The target was a phage-related protein from Aromatoleum aromaticum.

Target sequence: MAAGRDLTNYQTTLIIGQMKTLRFVGSSLDDLQDFPADARRAAGFELFAVQRGLMPTDFKPMLAVGPGAYEIRLHVLGEWRVIYVARFEDAVYVLHAFQKKTQKTPKQDIELAARRYKQIGDRT

Starting antibody Fv, numbered sequentially along each chain: VH: QVQLVQSGPEVKKPGASVKVSCKASGYIFKLYFMSWVRQAPGQGLEWLGWILAYYGLTNYAQKFQGRVTMTTDTSTSTASMELRSLRSDDTAVYYCARQELGLNKELGLLQLMYMDPWGQGTLVTVSS VL: DIQMTQSPVSLSASVGDRVTITCRASQSVGLNLNWYQQKPGRAPKLLIYYASKLQTGGPSRFSGRGSETEFSLTISSLQPEDFATYYCQQGYNMKVTFGQGTKLEIK

Predicted starting complex, target first:
């Protein structure tokens, strides 16, 4: 088998075989499920990629939330954000999902994600 | 209206390859999985794999690993499936189907959901 | 891999009958179970999704039940156009399997 011919197939198999589970902190799942359908689907695909160790297509580091925290930036039927952390071995933690109505991420959303980040540490 | 229109029937000899195409319309192509399913004469449905255009990711059923390649062209909203090293038992109708993504909350795992719509099917006949 | 077993493999019934087709998964799939109707020479058509939700435009005589490993599809009053093969399908863990199908024949 020529490596180049099957590279996409081989890469996909490896990516799928190294998947972390998703864990949703607080109301983050319900908030994500309240996104409009196409935005929710796009968020799902980004989280699917993150579970496999990939970075989102558009993201921002969220140092104020905690080490290894990132914000997925979605531009489908509006501006949507999903804050997550994937540096833990056991799971990708989804900390917060919300609609961005201003150019800056609201302080209250950052603070909520930071509180939820600390909950992960308290568990172990 | 959401539609999947497949390429026409194919007749091939053993050892050859076949490529079946599926043109999508009426929805945002990259926001769904495309699955391929076949049905041999008088038999049930057999899943070959899926492709996700959003990331160019594929997942193939174990039976077809090494023989199948799935691709997309987002500029034409077209998915394609190529099956190589054909055998007579590859004779079947091949379908593309748009597949939805869902979440299993208990496991924190994303999963495939239902398939809707399906293409009209493409008969591939493999005979000497 | 998750195996899906349908029962019965075939059945005959009269117009107006209530019929039930079952689908068993070899391990839990939660509510990830979908039903398709396929008429001869045609592509399968989504009928029930997420175990119990009727697809838009589907006849109300069709209903689905179940969770985990045990599922059923019920037709409350069989019509002549319901003769077809019915398949269950799961998509748990990003892989798909179908049941082997149940052929429904109208007497």

All structures and binding outcomes here were computed, and none was measured in an experiment.

The first mutant combined heavy-chain Leu31Trp and Trp50Val. Leu31 had rested against the target's Asp38, Arg41 and Ala42, and Trp50 against its Phe48. The pair came out behind the starting design in the prediction and was dropped. No reliable complex was modelled, so contacts could not explain the loss.

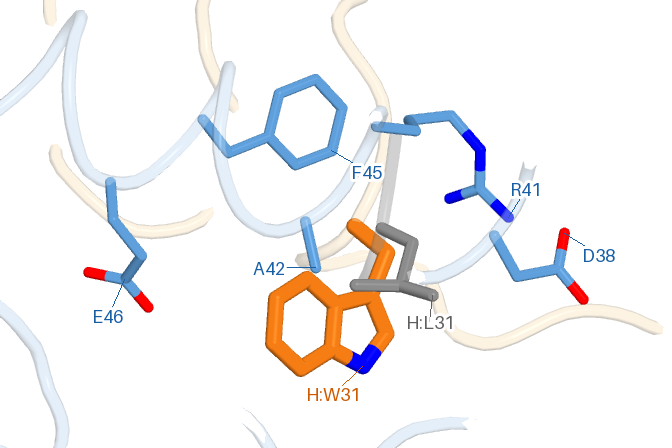
Heavy-chain Leu31Trp near target Asp38, Arg41 and Ala42, with the old side chain gray, the new one orange and target residues blue. Dashes in these pictures mark polar contacts in a single prediction; the description keeps to bonds found in a majority of the models.

Next came heavy-chain Ile28Thr and Leu110Phe. Ile28, in CDR-H1, had only grazed target Asp38, while Leu110, in CDR-H3, lay against target Leu22 and Phe48. This mutant was predicted to strengthen binding greatly and became the parent. Thr28 hydrogen-bonded to Asp38, and Phe110 added target Gly44, Leu47 and Gln51 to the leucine's contacts. A hydroxyl suits a carboxylate partner, and a ring covers more surface than leucine, so either replacement could have helped.

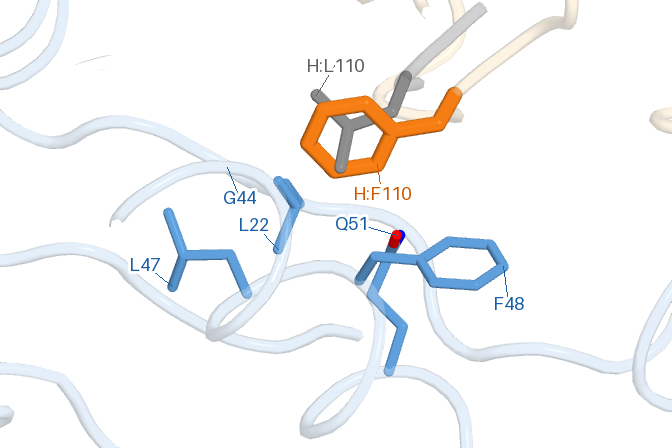
Heavy-chain Leu110Phe among target Leu22, Gly44, Leu47, Phe48 and Gln51.

Heavy-chain Thr28Asp, Leu31Phe and Phe110Leu changed, respectively, the partner of target Asp38, a leucine lying along the target helix from Asp38 to Phe45, and the newly added ring. The mutant came out far behind in the prediction. The antibody shifted: Phe31 met target Arg41, Phe45 and Thr57, Leu110 missed target Leu22 and Gln51, and Asp28 held no lasting contact. Repulsion between Asp28 and target Asp38 plausibly contributed.

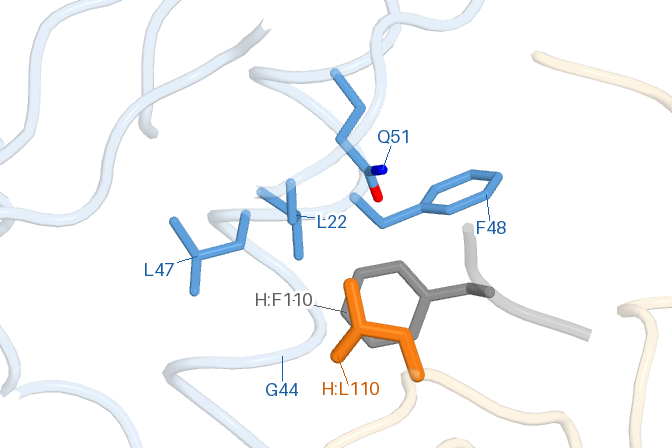
Heavy-chain Phe110Leu with target Leu22, Leu47, Phe48 and Gln51.

Heavy-chain Leu52Asp and Leu103Tyr replaced leucines that had touched target Phe45 and Phe24, respectively. Together they were predicted to boost binding, and both were kept. Asp52 stayed against Phe45, while Tyr103 contacted target Leu22, Phe24 and Leu29 and hydrogen-bonded to the Leu22 backbone. Tyrosine seemed the likelier contributor, since it could cover a hydrophobic patch and satisfy a polar backbone group at once, but neither replacement was tried alone.

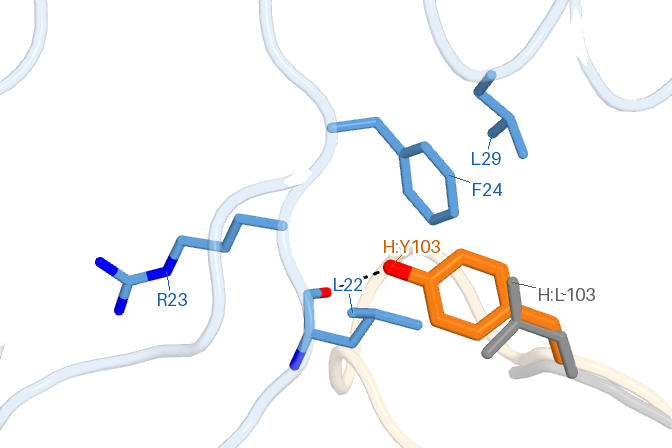
Heavy-chain Leu103Tyr beside target Leu22, Arg23, Phe24 and Leu29.

In CDR-H2, heavy-chain Tyr54Pro and Tyr55Thr replaced two hydrogen-bond partners of target Glu46. Tyr54 had also covered target Ala42 and Phe45, while Tyr55 reached target Ala49, Thr57 and the Met55 backbone. Predicted binding weakened sharply, and the parent stayed. The mutant could not be placed with confidence, but neither new side chain has tyrosine's reach, and proline may have distorted the loop.

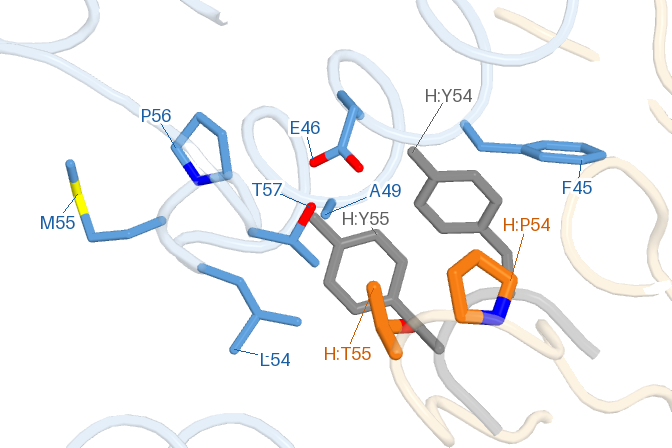
Heavy-chain Tyr54Pro and Tyr55Thr near target Phe45, Glu46, Ala49 and Thr57.

Heavy-chain Tyr54Val and Phe110Val put valines in place of one ring beside target Ala42, Phe45 and Glu46 and another between target Leu22 and Phe48. The prediction left this mutant far behind the parent. In a shifted complex, Val54 retained only Phe45 and Val110 only Phe48, and heavy-chain Thr28 lost its bond to target Asp38. Valine was probably too short for these sites and offered no polar group in compensation.

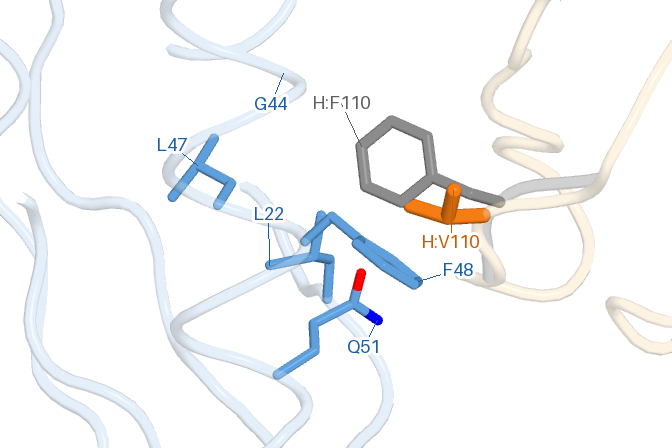
Heavy-chain Phe110Val amid target Leu22, Gly44, Leu47, Phe48 and Gln51.

The following mutant carried heavy-chain Thr28Ile and Leu57Ile. Thr28 had bonded to target Asp38, and Leu57 had leaned on target Phe48 and Leu54. These replacements were predicted to diminish binding substantially. Both isoleucines merely brushed the target, and heavy-chain Trp50 left Phe48, although heavy-chain Asp52 gained a salt bridge to target Arg52. Losing the threonine hydroxyl was a plausible cause, but it was not tested alone.

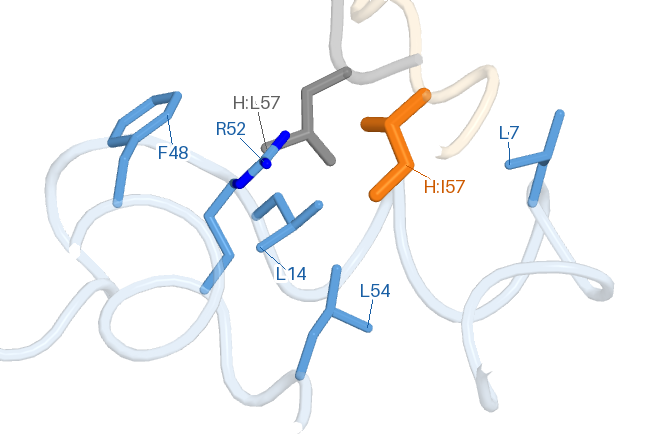
Heavy-chain Leu57Ile near target Phe48, Arg52 and Leu54.

Heavy-chain Lys105Arg and Tyr114Lys arrived with light-chain Met94Leu. Lys105 had touched target Leu29, Tyr114 had no stable target partner, and Met94 had touched target Phe48. This combination came out ahead in the prediction and became the parent. Arg105 and Leu94 kept the same partners, and Lys114 still had none. Elsewhere, heavy-chain Leu101 reached Phe48, and heavy-chain Glu100 lost its salt bridge to target Arg41. These contacts did not clearly explain the gain.

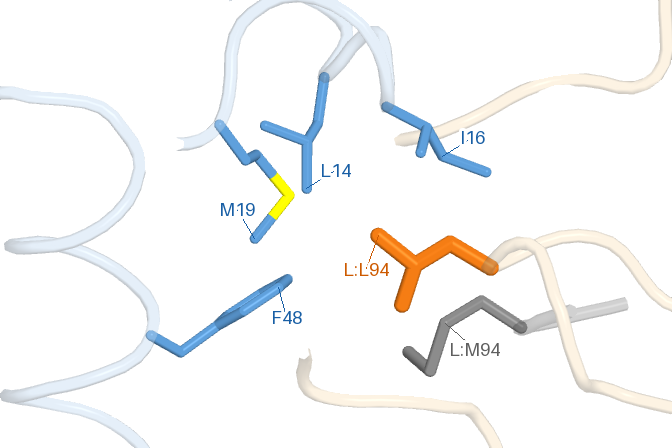
Light-chain Met94Leu with target Leu14, Ile16, Met19 and Phe48.

Heavy-chain Leu57Ala, Arg105Lys and Phe110Asn followed. On the target, Leu57 had contacted Phe48, Arg105 had met Leu29, and Phe110 had covered Leu22, Gly44, Leu47 and Phe48. Predicted binding was about unchanged, so the parent was retained. Ala57 made only glancing contact, Lys105 stayed on Leu29, and Asn110 touched Phe48 while hydrogen-bonding to target Gln51. That bond and a new salt bridge from heavy-chain Asp52 to target Arg52 may have offset the lost packing, suggesting that a ring at 110 was not essential.

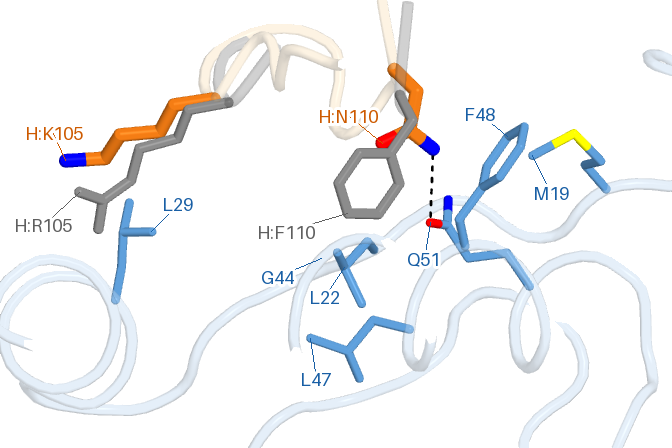
Heavy-chain Phe110Asn and Arg105Lys with target Leu22, Leu29, Phe48 and Gln51.

In CDR-H1, heavy-chain Leu31Ile and Phe33Trp altered the leucine on target Asp38, Arg41 and Ala42 and the ring on target Phe45 and Phe48. A large drop in binding was predicted. Ile31 kept the leucine's partners, but the antibody moved, Trp33 lost Phe45, and heavy-chain Tyr54 let go of target Ala42 and Glu46. The bulkier indole, perhaps together with isoleucine's branching near the backbone, may have disturbed the fit along the helix.

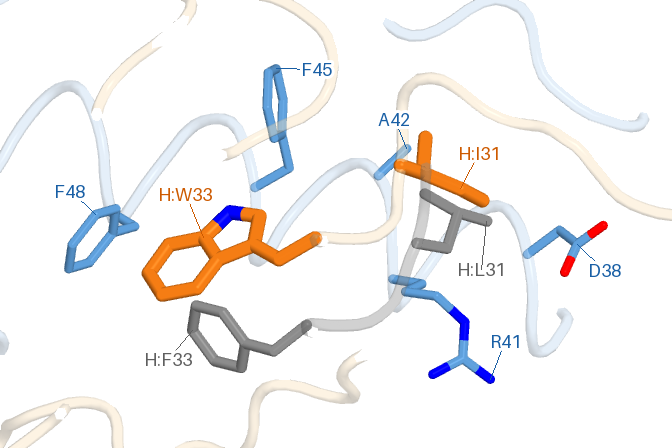
Heavy-chain Leu31Ile and Phe33Trp beside target Asp38, Arg41, Ala42, Phe45 and Phe48.

Heavy-chain Tyr54Glu and Phe110Glu introduced two glutamates. Tyr54 had lain on target Ala42 and Phe45 and bonded to Glu46, while Phe110 had sat among target Leu22, Gly44, Leu47 and Phe48. The pair was predicted to weaken binding severely. No trustworthy complex emerged, but Glu54 could have been repelled by target Glu46, and burying a charge at the largely nonpolar site of position 110 would likely be costly.

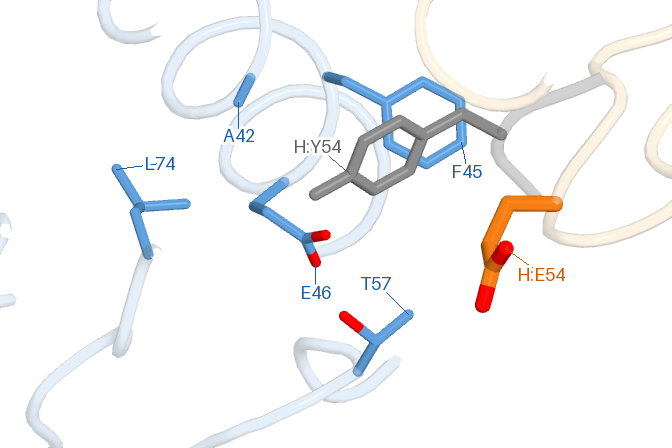
Heavy-chain Tyr54Glu near target Ala42, Phe45, Glu46 and Thr57.

Heavy-chain Phe33Trp was then paired with heavy-chain Arg105Lys. Phe33 had spanned target Phe45 and Phe48, and Arg105 had rested on target Leu29. The mutant came out behind in the prediction. Both new residues kept those partners, but heavy-chain Leu101 and Phe110 lost target Gly44 and Leu47, respectively. Because Lys105 had also appeared in the mutant that roughly tied with the parent, crowding by tryptophan seemed the likelier cause.

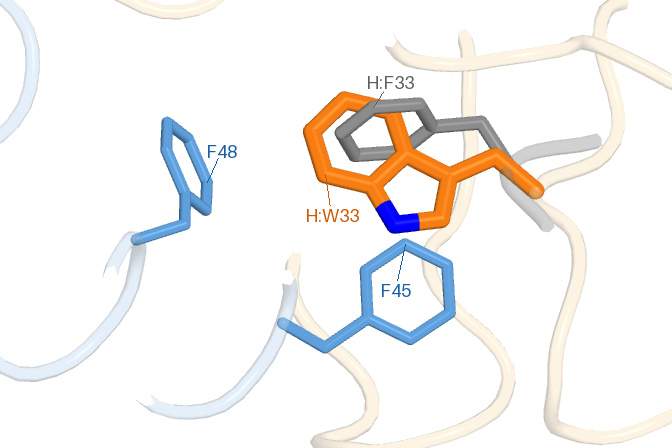
Heavy-chain Phe33Trp beside target Phe45 and Phe48.

Another mutant joined heavy-chain Tyr32Pro and Gly56Asp. Tyr32 had both leaned on and hydrogen-bonded to target Arg41, whereas Gly56 had only skimmed target Gln11. It fell far behind the parent in the prediction. The antibody settled differently, neither new residue held on to the target, and heavy-chain Leu31 lost target Asp38, Arg41 and Ala42. Proline may have reshaped CDR-H1, though giving up the flexible glycine could also have mattered.

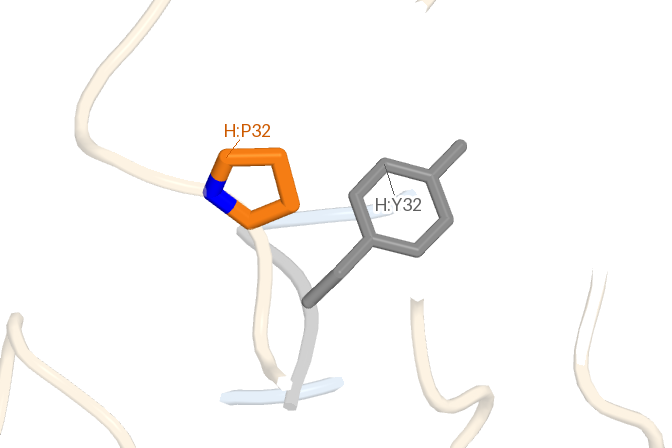
Heavy-chain Tyr32Pro, with the parent superimposed on the mutant.

Heavy-chain Tyr54Asp and Tyr55Asn revisited the two tyrosines bonded to target Glu46. Between them, they had also covered target Ala42, Phe45, Ala49 and Thr57, and Tyr55 had bonded to the backbone of target Met55 and Thr57. The replacements were predicted to diminish binding greatly. The complex rearranged, and neither Asp54 nor Asn55 found a lasting partner. These short polar side chains probably lacked the rings' reach and surface, and Asp54 may have been repelled by Glu46.

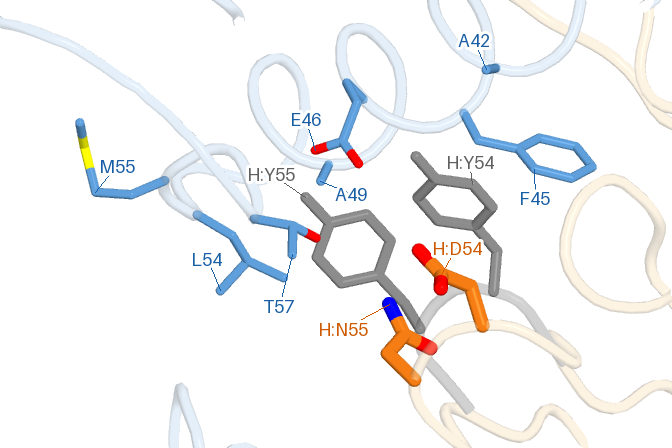
Heavy-chain Tyr54Asp and Tyr55Asn near target Ala42, Phe45, Glu46, Ala49, Met55 and Thr57.

Heavy-chain Tyr32Asn and Asp52Tyr exchanged the tyrosine bonded to target Arg41 and the aspartate lying against target Phe45. In the prediction, this mutant came out far behind. Asn32 only brushed Arg41 and Phe45. Tyr52 kept the Phe45 contact, but heavy-chain Tyr54 traded target Ala42 and Phe45 for Thr57. Asparagine was probably too short to hold Arg41, and the added ring may have displaced Tyr54.

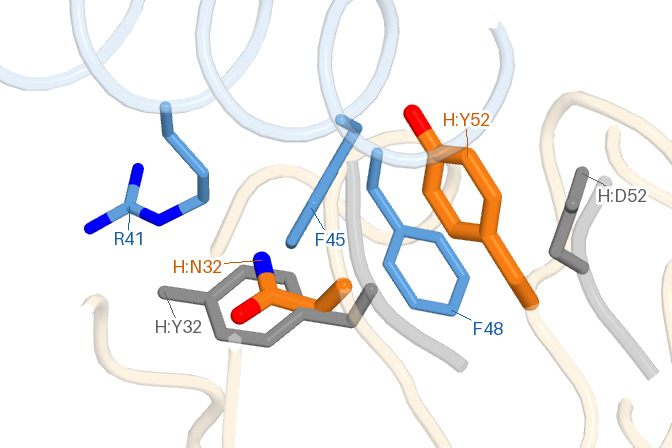
Heavy-chain Tyr32Asn and Asp52Tyr with target Arg41, Phe45 and Phe48.

The best design was therefore the eighth mutant, which carried heavy-chain Ile28Thr, Leu52Asp, Leu103Tyr, Lys105Arg, Leu110Phe and Tyr114Lys, plus light-chain Met94Leu. It came out far ahead of the starting design in the prediction, with a confidently modelled interface.

Final sequence: VH: QVQLVQSGPEVKKPGASVKVSCKASGYTFKLYFMSWVRQAPGQGLEWLGWIDAYYGLTNYAQKFQGRVTMTTDTSTSTASMELRSLRSDDTAVYYCARQELGYNRELGLFQLMKMDPWGQGTLVTVSS VL: DIQMTQSPVSLSASVGDRVTITCRASQSVGLNLNWYQQKPGRAPKLLIYYASKLQTGGPSRFSGRGSETEFSLTISSLQPEDFATYYCQQGYNLKVTFGQGTKLEIK

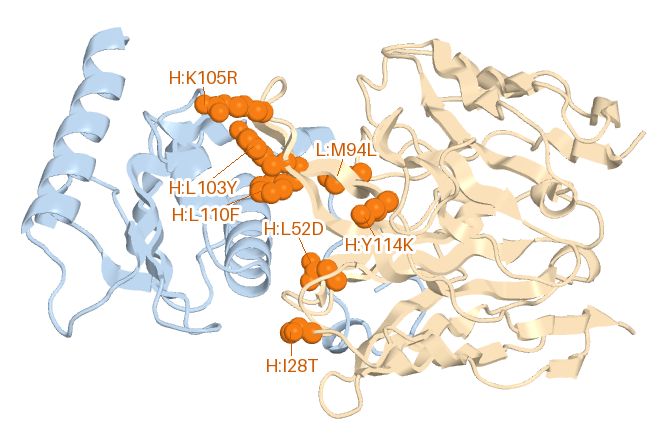
The whole final complex, with the target pale blue, the antibody pale orange and side chains that differ from the start as orange spheres.

Overall, the predictions favored a heavy chain that covered the target helix around Phe45 and Phe48, with hydrogen bonds at the edges. In CDR-H1, that meant a small hydroxyl side chain at 28 for target Asp38, leucine at 31, tyrosine at 32 for target Arg41, and phenylalanine at 33. In CDR-H2, it meant tyrosines at 54 and 55, long enough to pack and to bond with target Glu46. In CDR-H3, tyrosine at 103 suited the target's Leu22, Phe24 and Leu29 patch, and phenylalanine at 110 filled the site between target Leu22 and Phe48, although asparagine was tolerated there in one combination. The predictions disfavored mutants with acidic residues at heavy-chain 28, 54 or 110, proline or shorter side chains in place of the tyrosines at 32, 54 and 55, or extra bulk at 31, 33 or 52. Because every mutant combined replacements, these single-position preferences remained inferences.